# Side-chain replacements in a nanobody against a DUF1330 domain-containing protein

Target, a DUF1330 domain-containing protein (possibly one domain of it): MTAYALAHVRSVELCADIVEYLERIQGTMDPFGGRFAFHGGEKEVVEGAWTGDLILIEFPTLDAVHSWWTSPEYRAIKNLRTDHMAADIVVFDTLPADYNVGATAAKLAKLL

Starting binder, a 112-residue nanobody (VHH): EVQLVESGGGLVQAGGSLRLSCVASGIIDDSHYLAWYRQPPGNERDWVATIYKDTTWYADSVKGRFTVSRDNAKNTLYLQMNSLEPEDTATYYCWDAERKIWGQGTLVTVSS

In silico complex, binder last:
């Protein structure tokens, strides 16, 4: 199923390394079918407070995300980002098309 | 300079099992993404499995049959391969994604 890499970017020091990372990252994702879904666009805060930036990258499968994350191609550029950016990154799969949130509610109701 | 050395490959009949080892000449700890890749004859290198801290991920083609583990005291990464199929025939490599180093590979041949 479609999978994602999600980054919450708390801070970044703009520098030549960050620019080089941005120039090269799509090339590292292409063999795995990765594409940006959200990258530094406008966010509207509808509840609570949000600081920092959000990056979302879509892949065709969770296997593709893990292959990319550990790939020699991505690891060749990863430090260009991590040396200058504070971020938290998670990867995850999507729910099946027949996911039913009512079933989740019933499970949680049993824990009350 | 840290080096990785794989062992445990060989010829096995379909349905059989093998355990691969990857011994590092330096410390491999929980901060490293360690992975197994394989290269079937005449094909590109494919991701097999990854371990990071207590979390493991597997390619769909090996899920339920292969188990990746590590022994930090011995600086060793393992791949337990069960229910082997002819399609599993490949040279198996270990990869330290943090150090960006490969082992030399160990050949696994699965006969029908």
């Amino acid at each position: 199923m479609t999978a994602y890499a999600l980054a919450h970017v708390r801070s970044v020091e703009l520098c030549a390394d960050i620019v080089e990372y941005l120039e090269r990252i799509q090339g590292t994702m292409d063999p795995f079918g990765g594409r940006f879904a959200f990258h530094g666009g406008e966010k509207e805060v509808v509840e609570g407070a949000w600081t920092g930036d959000l990056i979302l990258i879509e892949f065709p499968t969770l296997d593709a995300v893990h292959s990319w994350w550990t790939s020699p191609e991505y690891r060749a550029i990863k430090n260009l980002r991590t040396d200058h950016m504070a971020a938290d990154i998670v990867v995850f799969d999507t729910l099946p098309a027949d996911y039913n949130v009512g079933a989740t509610a019933a499970k949680l109701a049993k824990l009350l | 300079e840290v080096q990785l050395v794989e062992s445990g490959g060989g010829l096995v009949q379909a349905g059989g099992s093998l355990r691969l080892s990857c011994v590092a000449s330096g410390i491999i700890d929980d901060s490293h993404y360690l992975a197994w890749y394989r290269q079937p004859p005449g094909n590109e290198r494919d991701w097999v499995a990854t371990i990071y801290k207590d979390t493991t991920w597997y390619a769909d083609s090996v899920k339920g049959r292969f188990t990746v583990s590590r022994d930090n005291a011995k600086n060793t990464l393992y791949l337990q391969m069960n229910s082997l199929e002819p399609e599993d025939t490949a040279t198996y490599y270990c990869w330290d994604a943090e150090r960006k180093i490969w082992g030399q590979g160990t050949l696994v041949t699965v006969s029908s």

The modelled site was a mostly helical stretch of the target, comprising D63, H66, S67, W69, T70, P72 and R75 in helices and S71 in a loop. Numbering is sequential along each chain and follows no antibody scheme. All structures and binding outcomes here are predictions, with no measurements behind them. Each variant was made from the running best, initially the starting nanobody, and compared with it.

## 1. W57T

The binder's W57, in CDR2, became a small, polar threonine. The starting design had no reliable placement on the target, so the tryptophan's contacts were unknown. Of the two, the running best and the W57T variant, the better predicted binder was the running best. The variant could not be placed reliably either, leaving no contacts to explain the result.

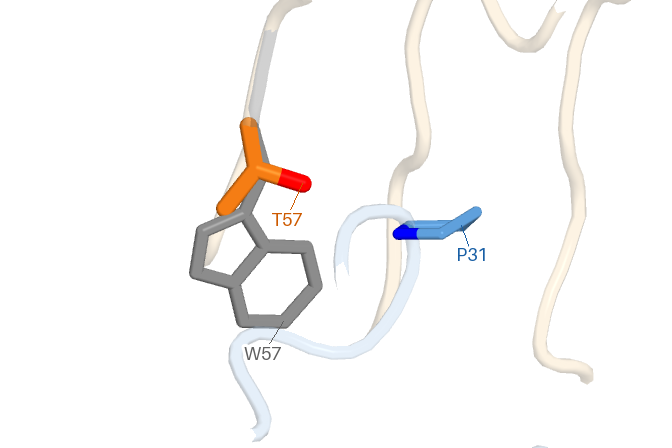
W57T near target P31, with the old binder laid onto the new pose, the old side chain in gray, the new one in orange and the target in blue. Throughout, dashed lines are the polar contacts of just the one model drawn; the description keeps to bonds found in a majority of the models.

## 2. S31D/A97L/K100E

This variant added an acid to CDR1, and in CDR3 enlarged an alanine and reversed a charge. None of the old residues had known partners. Upon S31D/A97L/K100E, the complex was predicted to form less readily. Its geometry remained uncertain, and the decline could not be assigned to any one replacement.

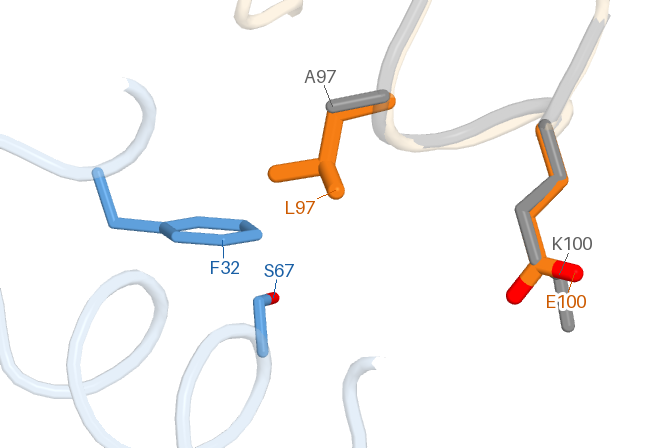
A97L and K100E near target F32 and S67, with the old binder laid onto the new pose.

## 3. Y33G

The binder's Y33, a CDR1 residue with no established contacts, lost its whole side chain. It seemed from the prediction that the Y33G variant bound the target less strongly than the running best. No dependable pose emerged. Glycine may have made the loop more flexible, but there were no contacts to check that against.

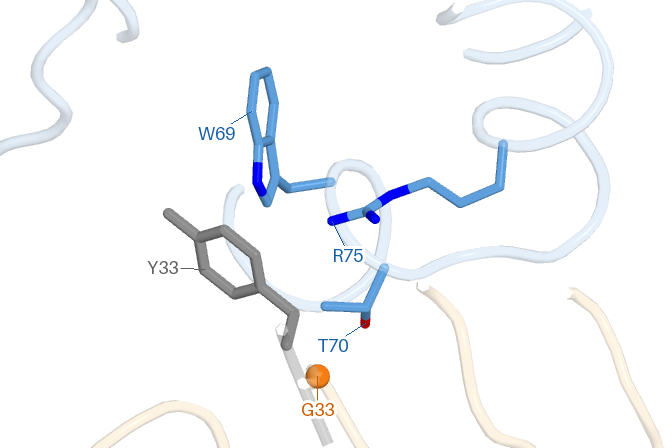
Y33G with target W69, T70 and R75.

## 4. Y33N

The same tyrosine, its partners still unknown, became asparagine, a short, neutral amide. Binding-wise, the Y33N variant was predicted to be impaired. Placement was again unresolved. Together with the glycine result, this suggested that a short side chain or none served poorly here.

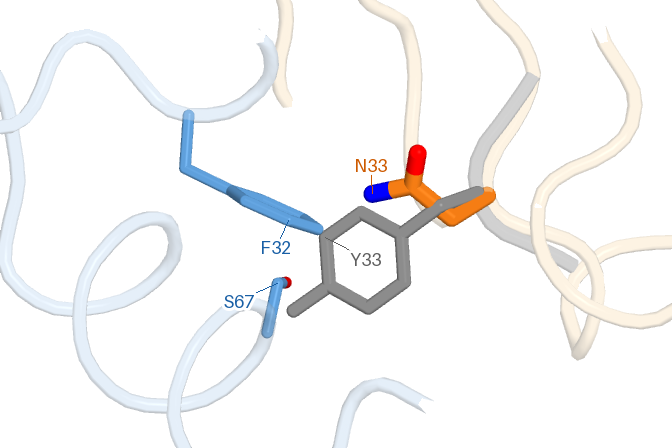
Y33N near target F32 and S67, with the old binder laid onto the new pose.

## 5. Y58F

This replacement removed the hydroxyl from the binder's Y58 in CDR2, which had no assignable contacts. The sequence containing Y58F was computed to bind the target more tightly and became the running best. The nanobody now had a credible pose, in which F58 only grazed target D63. So faint a contact did not explain the gain, which may have been an indirect effect on the binder's own surface.

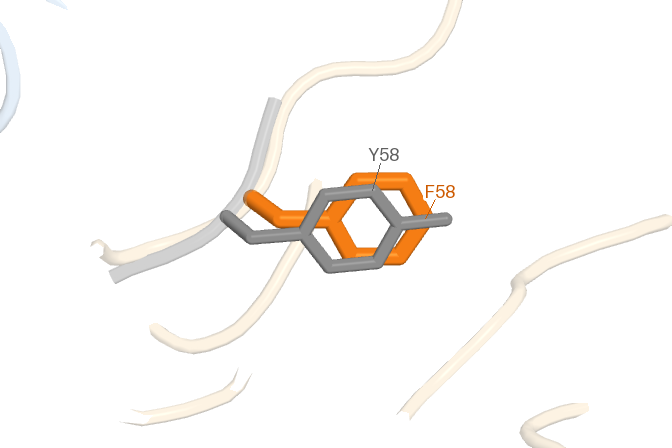
Y58F, with no target residue close enough to be drawn.

## 6. A97L

The binder's A97 in CDR3, which rested against target R75, was enlarged to leucine. Here A97L lowered predicted binding sharply. The variant could no longer be placed with confidence. One possible reading was that, with the neighbouring side chains as they stood, there was too little room for leucine beside the arginine.

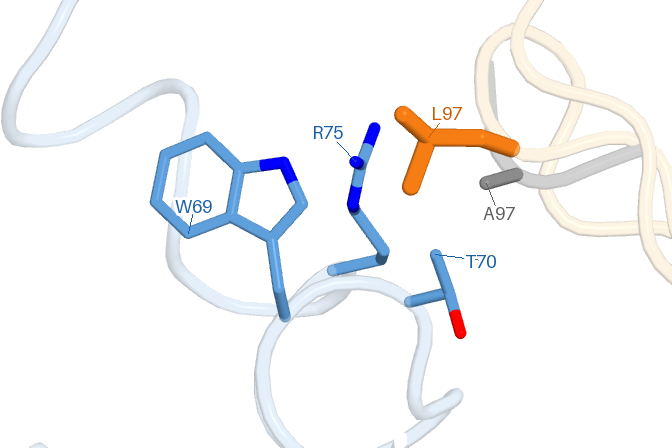
A97L with target W69, T70 and R75, the variant laid onto the earlier design's pose.

## 7. W57F

The binder's W57 lay against target H66 and was replaced by phenylalanine, a smaller aromatic residue. Between the running best and the W57F variant, the running best was by far the better predicted binder. The defined pose was lost, suggesting that this version of the interface depended on the broad indole ring meeting the histidine.

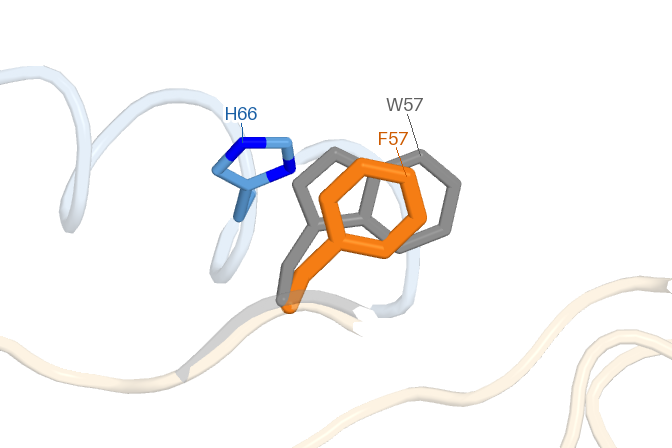
W57F with target H66, the variant laid onto the earlier design's pose.

## 8. D29S/Y33E/W57F

Three binder residues changed together. D29 in CDR1 had no persistent target contact, Y33 leaned on target W69 and R75, and W57 met target H66. Upon D29S/Y33E/W57F, the modelled complex formed far less readily. No trustworthy pose remained. W57F alone had caused a large loss on the same background, so the result said little about the other two replacements.

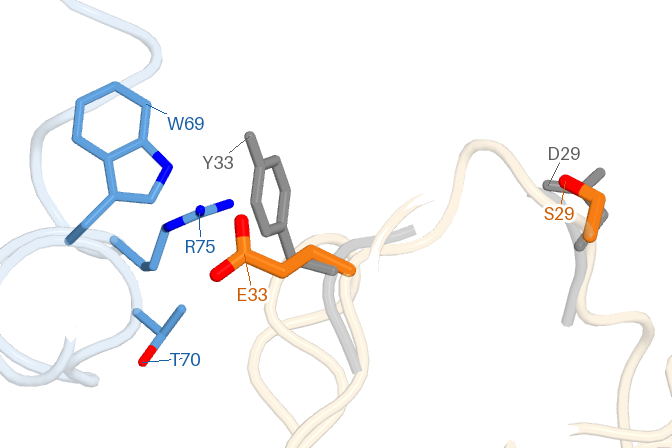
Y33E and D29S with target W69, T70 and R75, the variant laid onto the earlier design's pose.

## 9. E98D

The binder's E98 in CDR3 formed a salt bridge with target R75. Aspartate kept the charge on a side chain one methylene shorter. The E98D variant appeared in the model to bind more strongly than the running best, and it was carried forward. D98 retained the salt bridge, and binder A97 gained a contact with target T70. The shorter acid may have drawn CDR3 closer to the helix.

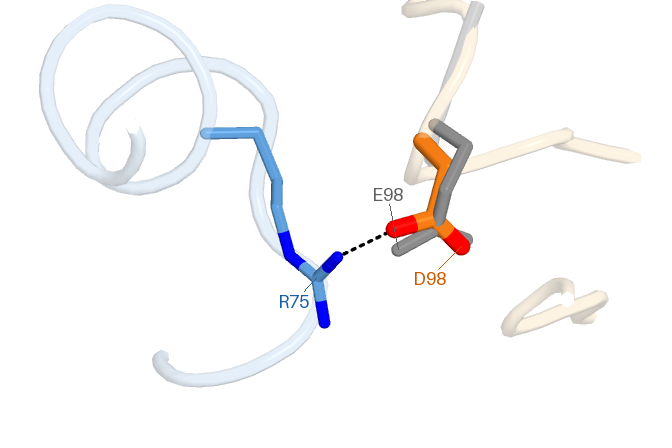
E98D with target R75.

## 10. Y33E/W57F/A97L

On the Y58F/E98D background, three contact residues were replaced at once. Binder Y33 had touched target W69, T70 and R75, binder W57 had met target H66, and binder A97 had sat against target T70 and R75. In predicted binding, the Y33E/W57F/A97L variant was greatly improved, and it became the running best.

Binder E33 made a hydrogen bond to target W69 and a salt bridge with target R75, while F57 and L97 kept their predecessors' partners. The binder's framework also joined in: Y37 and W47 settled against target T70, and Y37 hydrogen-bonded to its backbone.

Each replacement had earlier appeared in a losing variant, and W57F and A97L had each lost heavily alone. Perhaps removing the tyrosine ring made room for leucine while giving the arginine another acidic partner. No single replacement could be credited, and E98D may also have mattered.

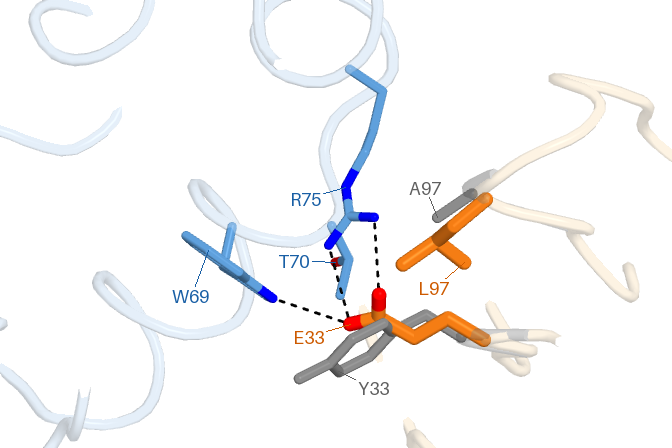
Y33E and A97L with target W69, T70 and R75.

## 11. T55G/F58Y/K100E

In the binder, T55 of CDR2 had no lasting target contact, F58 brushed target D63, and K100 lay along target R75 and hydrogen-bonded to its backbone. The sequence containing T55G/F58Y/K100E bound with about unchanged predicted tightness, so the running best stayed. G55 made no regular contact, Y58 still brushed target D63, and E100 touched target R75 without the hydrogen bond. That bond seemed dispensable, unless the replacements offset one another.

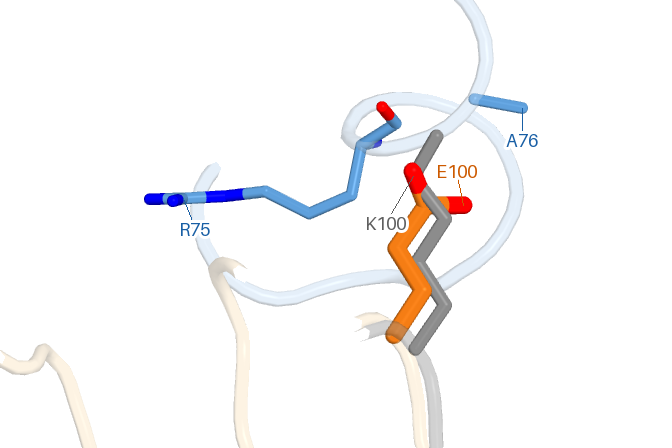
K100E with target R75 and A76.

## 12. L97V

The binder's L97, nestled against target T70 and R75, became the shorter, beta-branched valine. Here L97V lowered computed binding steeply. The variant had no reliable pose. Hydrophobic character alone was apparently insufficient, and valine may have lacked the reach to fill the space that leucine occupied.

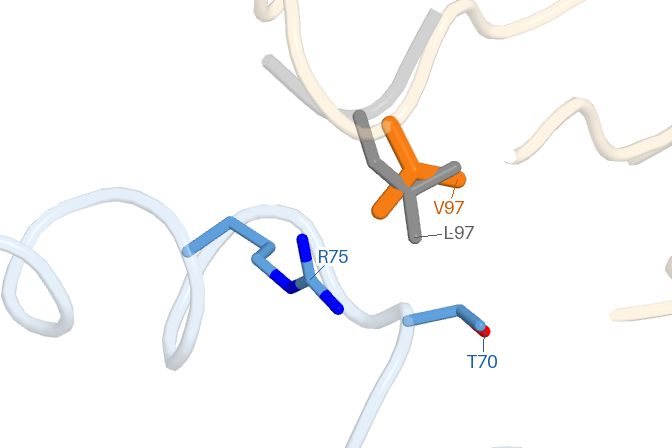
L97V with target T70 and R75.

## 13. D29S/F58Y/K100E

F58Y and K100E were now combined with a serine at binder D29, which had no consistent partner. As before, F58 skimmed target D63 and K100 bonded to the backbone of target R75. Of the running best and the D29S/F58Y/K100E variant, neither was the clearly better predicted binder, and the replacements were not kept. S29 found no stable partner, Y58 kept the faint contact, and E100 stayed against target R75 without the bond. The hydroxyl at binder position 58 seemed to matter little by this stage.

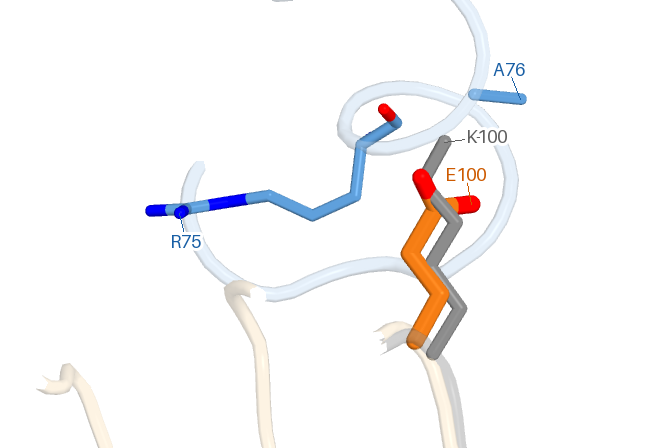
K100E with target R75 and A76.

## 14. L97D

Aspartate replaced the binder's L97, putting a negative charge where leucine had contacted target T70 and R75. Upon L97D, the complex was expected to form far less readily. No convincing placement survived. Although an acid can pair with arginine, this position probably needed nonpolar packing, and binder E33 and D98 already supplied negative charge nearby.

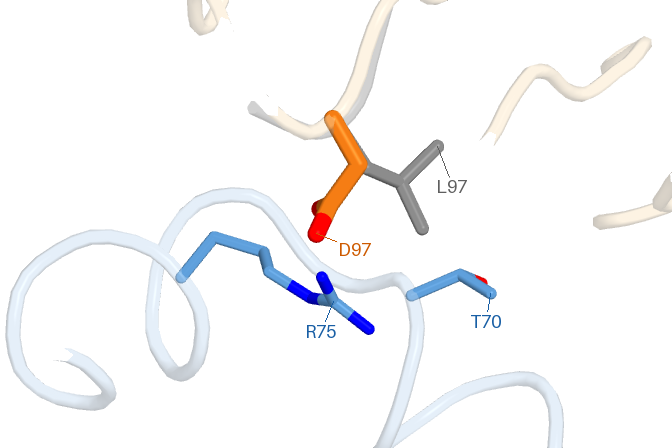
L97D with target T70 and R75, the variant laid onto the earlier design's pose.

## 15. K100E

The charge at binder K100 was now reversed alone. The lysine had rested on target R75 and hydrogen-bonded to its backbone. It seemed from the computation that the K100E variant bound about as strongly as the running best, which was retained. E100 kept the packing and lost the bond. Either that bond contributed little, or a more favourable charge near the arginine made up for it.

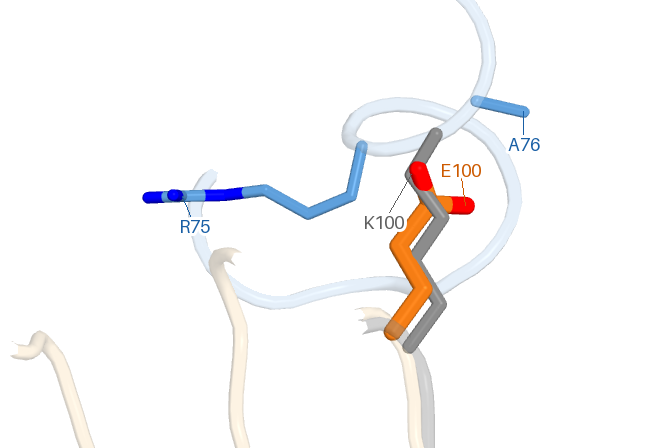
K100E with target R75 and A76.

## 16. L97F

The binder's L97, in contact with target T70 and R75, was exchanged for the larger phenylalanine. Binding-wise, the L97F variant was severely impaired in the prediction. Its position on the target became uncertain. A rigid, flat ring may have been too bulky for a space that accommodated leucine.

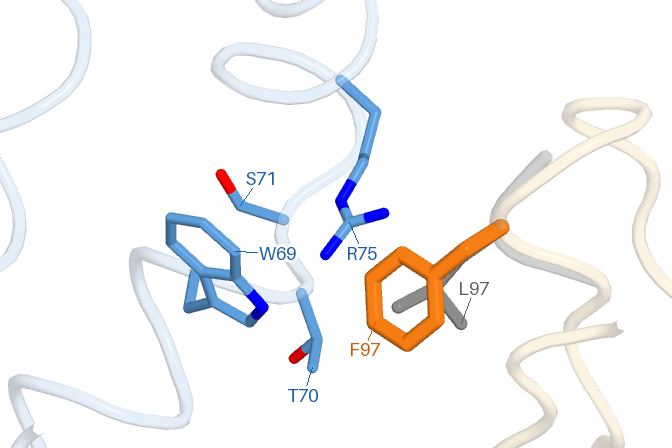
L97F with target W69, T70, S71 and R75, the variant laid onto the earlier design's pose.

## 17. W95Y

Tyrosine replaced the binder's W95 in CDR3, which hydrogen-bonded to the backbone of target T70 and lay against target P72. The sequence containing W95Y was predicted to bind far more loosely. Y95 made only glancing contact with target T70, P72 and R75, and the hydrogen bond was gone. The indole probably offered an NH to the backbone and a broad face to the proline in a geometry that tyrosine could not reproduce.

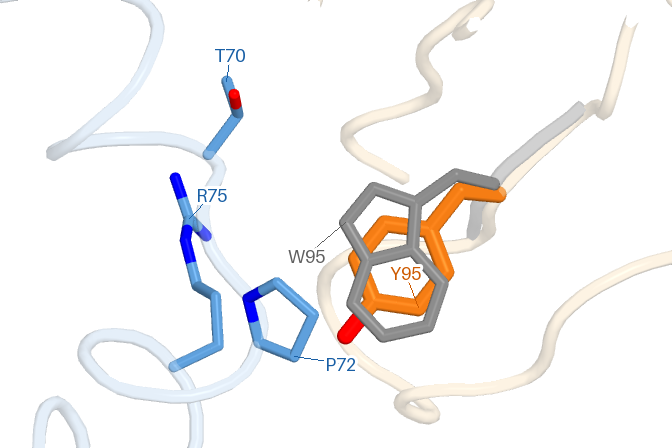
W95Y with target T70, P72 and R75.

## 18. L97R

A long, positively charged arginine took the place of binder L97 beside target T70 and R75. Here L97R greatly lowered modelled binding. The variant could not be positioned reliably. Crowding and repulsion from target R75 were both plausible causes, in keeping with a snug space suited to an uncharged side chain.

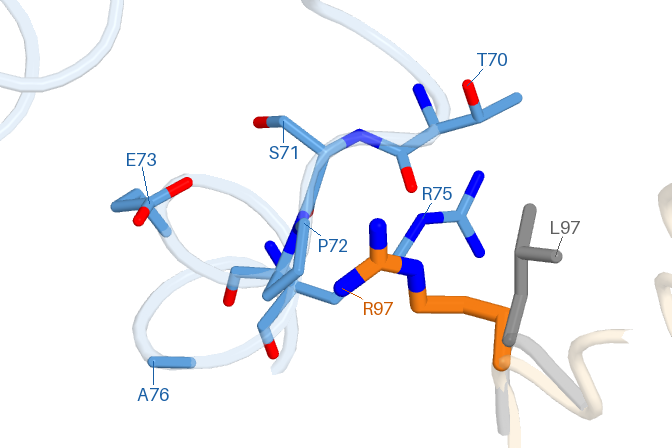
L97R with target T70, S71, P72, E73, R75 and A76, the variant laid onto the earlier design's pose.

## The best design and what the target wants

The best design was variant 10, which carried Y33E/W57F/Y58F/A97L/E98D relative to the start. It was predicted to bind far better than the starting nanobody, with a confidently modelled interface.

Final sequence: EVQLVESGGGLVQAGGSLRLSCVASGIIDDSHELAWYRQPPGNERDWVATIYKDTTFFADSVKGRFTVSRDNAKNTLYLQMNSLEPEDTATYYCWDLDRKIWGQGTLVTVSS

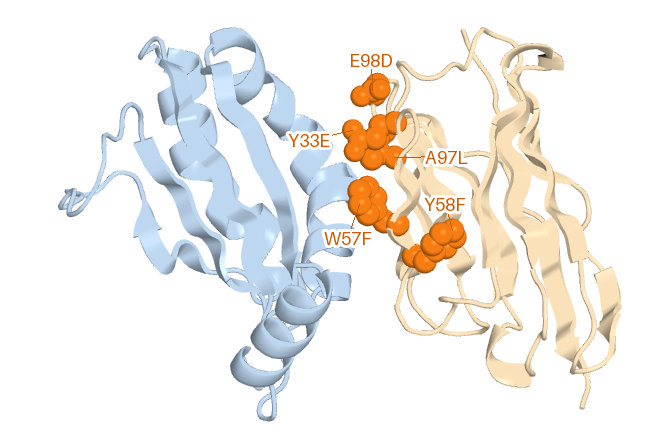
The whole final complex, with the target pale blue, the binder pale orange and the side chains that differ from the start as orange spheres.

The predictions favoured a binder that surrounded target R75 and T70. Acids at binder positions 33 and 98 paired with the arginine, with E33 also bonding to target W69 and aspartate preferred over glutamate at 98. Binder L97 packed against both target T70 and R75, while binder W95 bonded to the threonine's backbone and covered target P72. An aromatic ring at binder position 57 met target H66.

The framework supplied further contacts, none tested by replacement. Binder Y37 hydrogen-bonded to target T70, binder W47 spanned target D63, H66, S67 and T70, and binder W102 touched target P72. Binder D60 made a backbone hydrogen bond with target D63 despite their like charges.

In the final setting, the predictions argued against valine, phenylalanine, aspartate or arginine at binder position 97, and against tyrosine at 95. Binder positions 29, 55, 58 and 100 tolerated the replacements tried. E33, F57 and L97 were favoured as a set alongside D98, although F57 and L97 had each been harmful when introduced alone into an earlier design.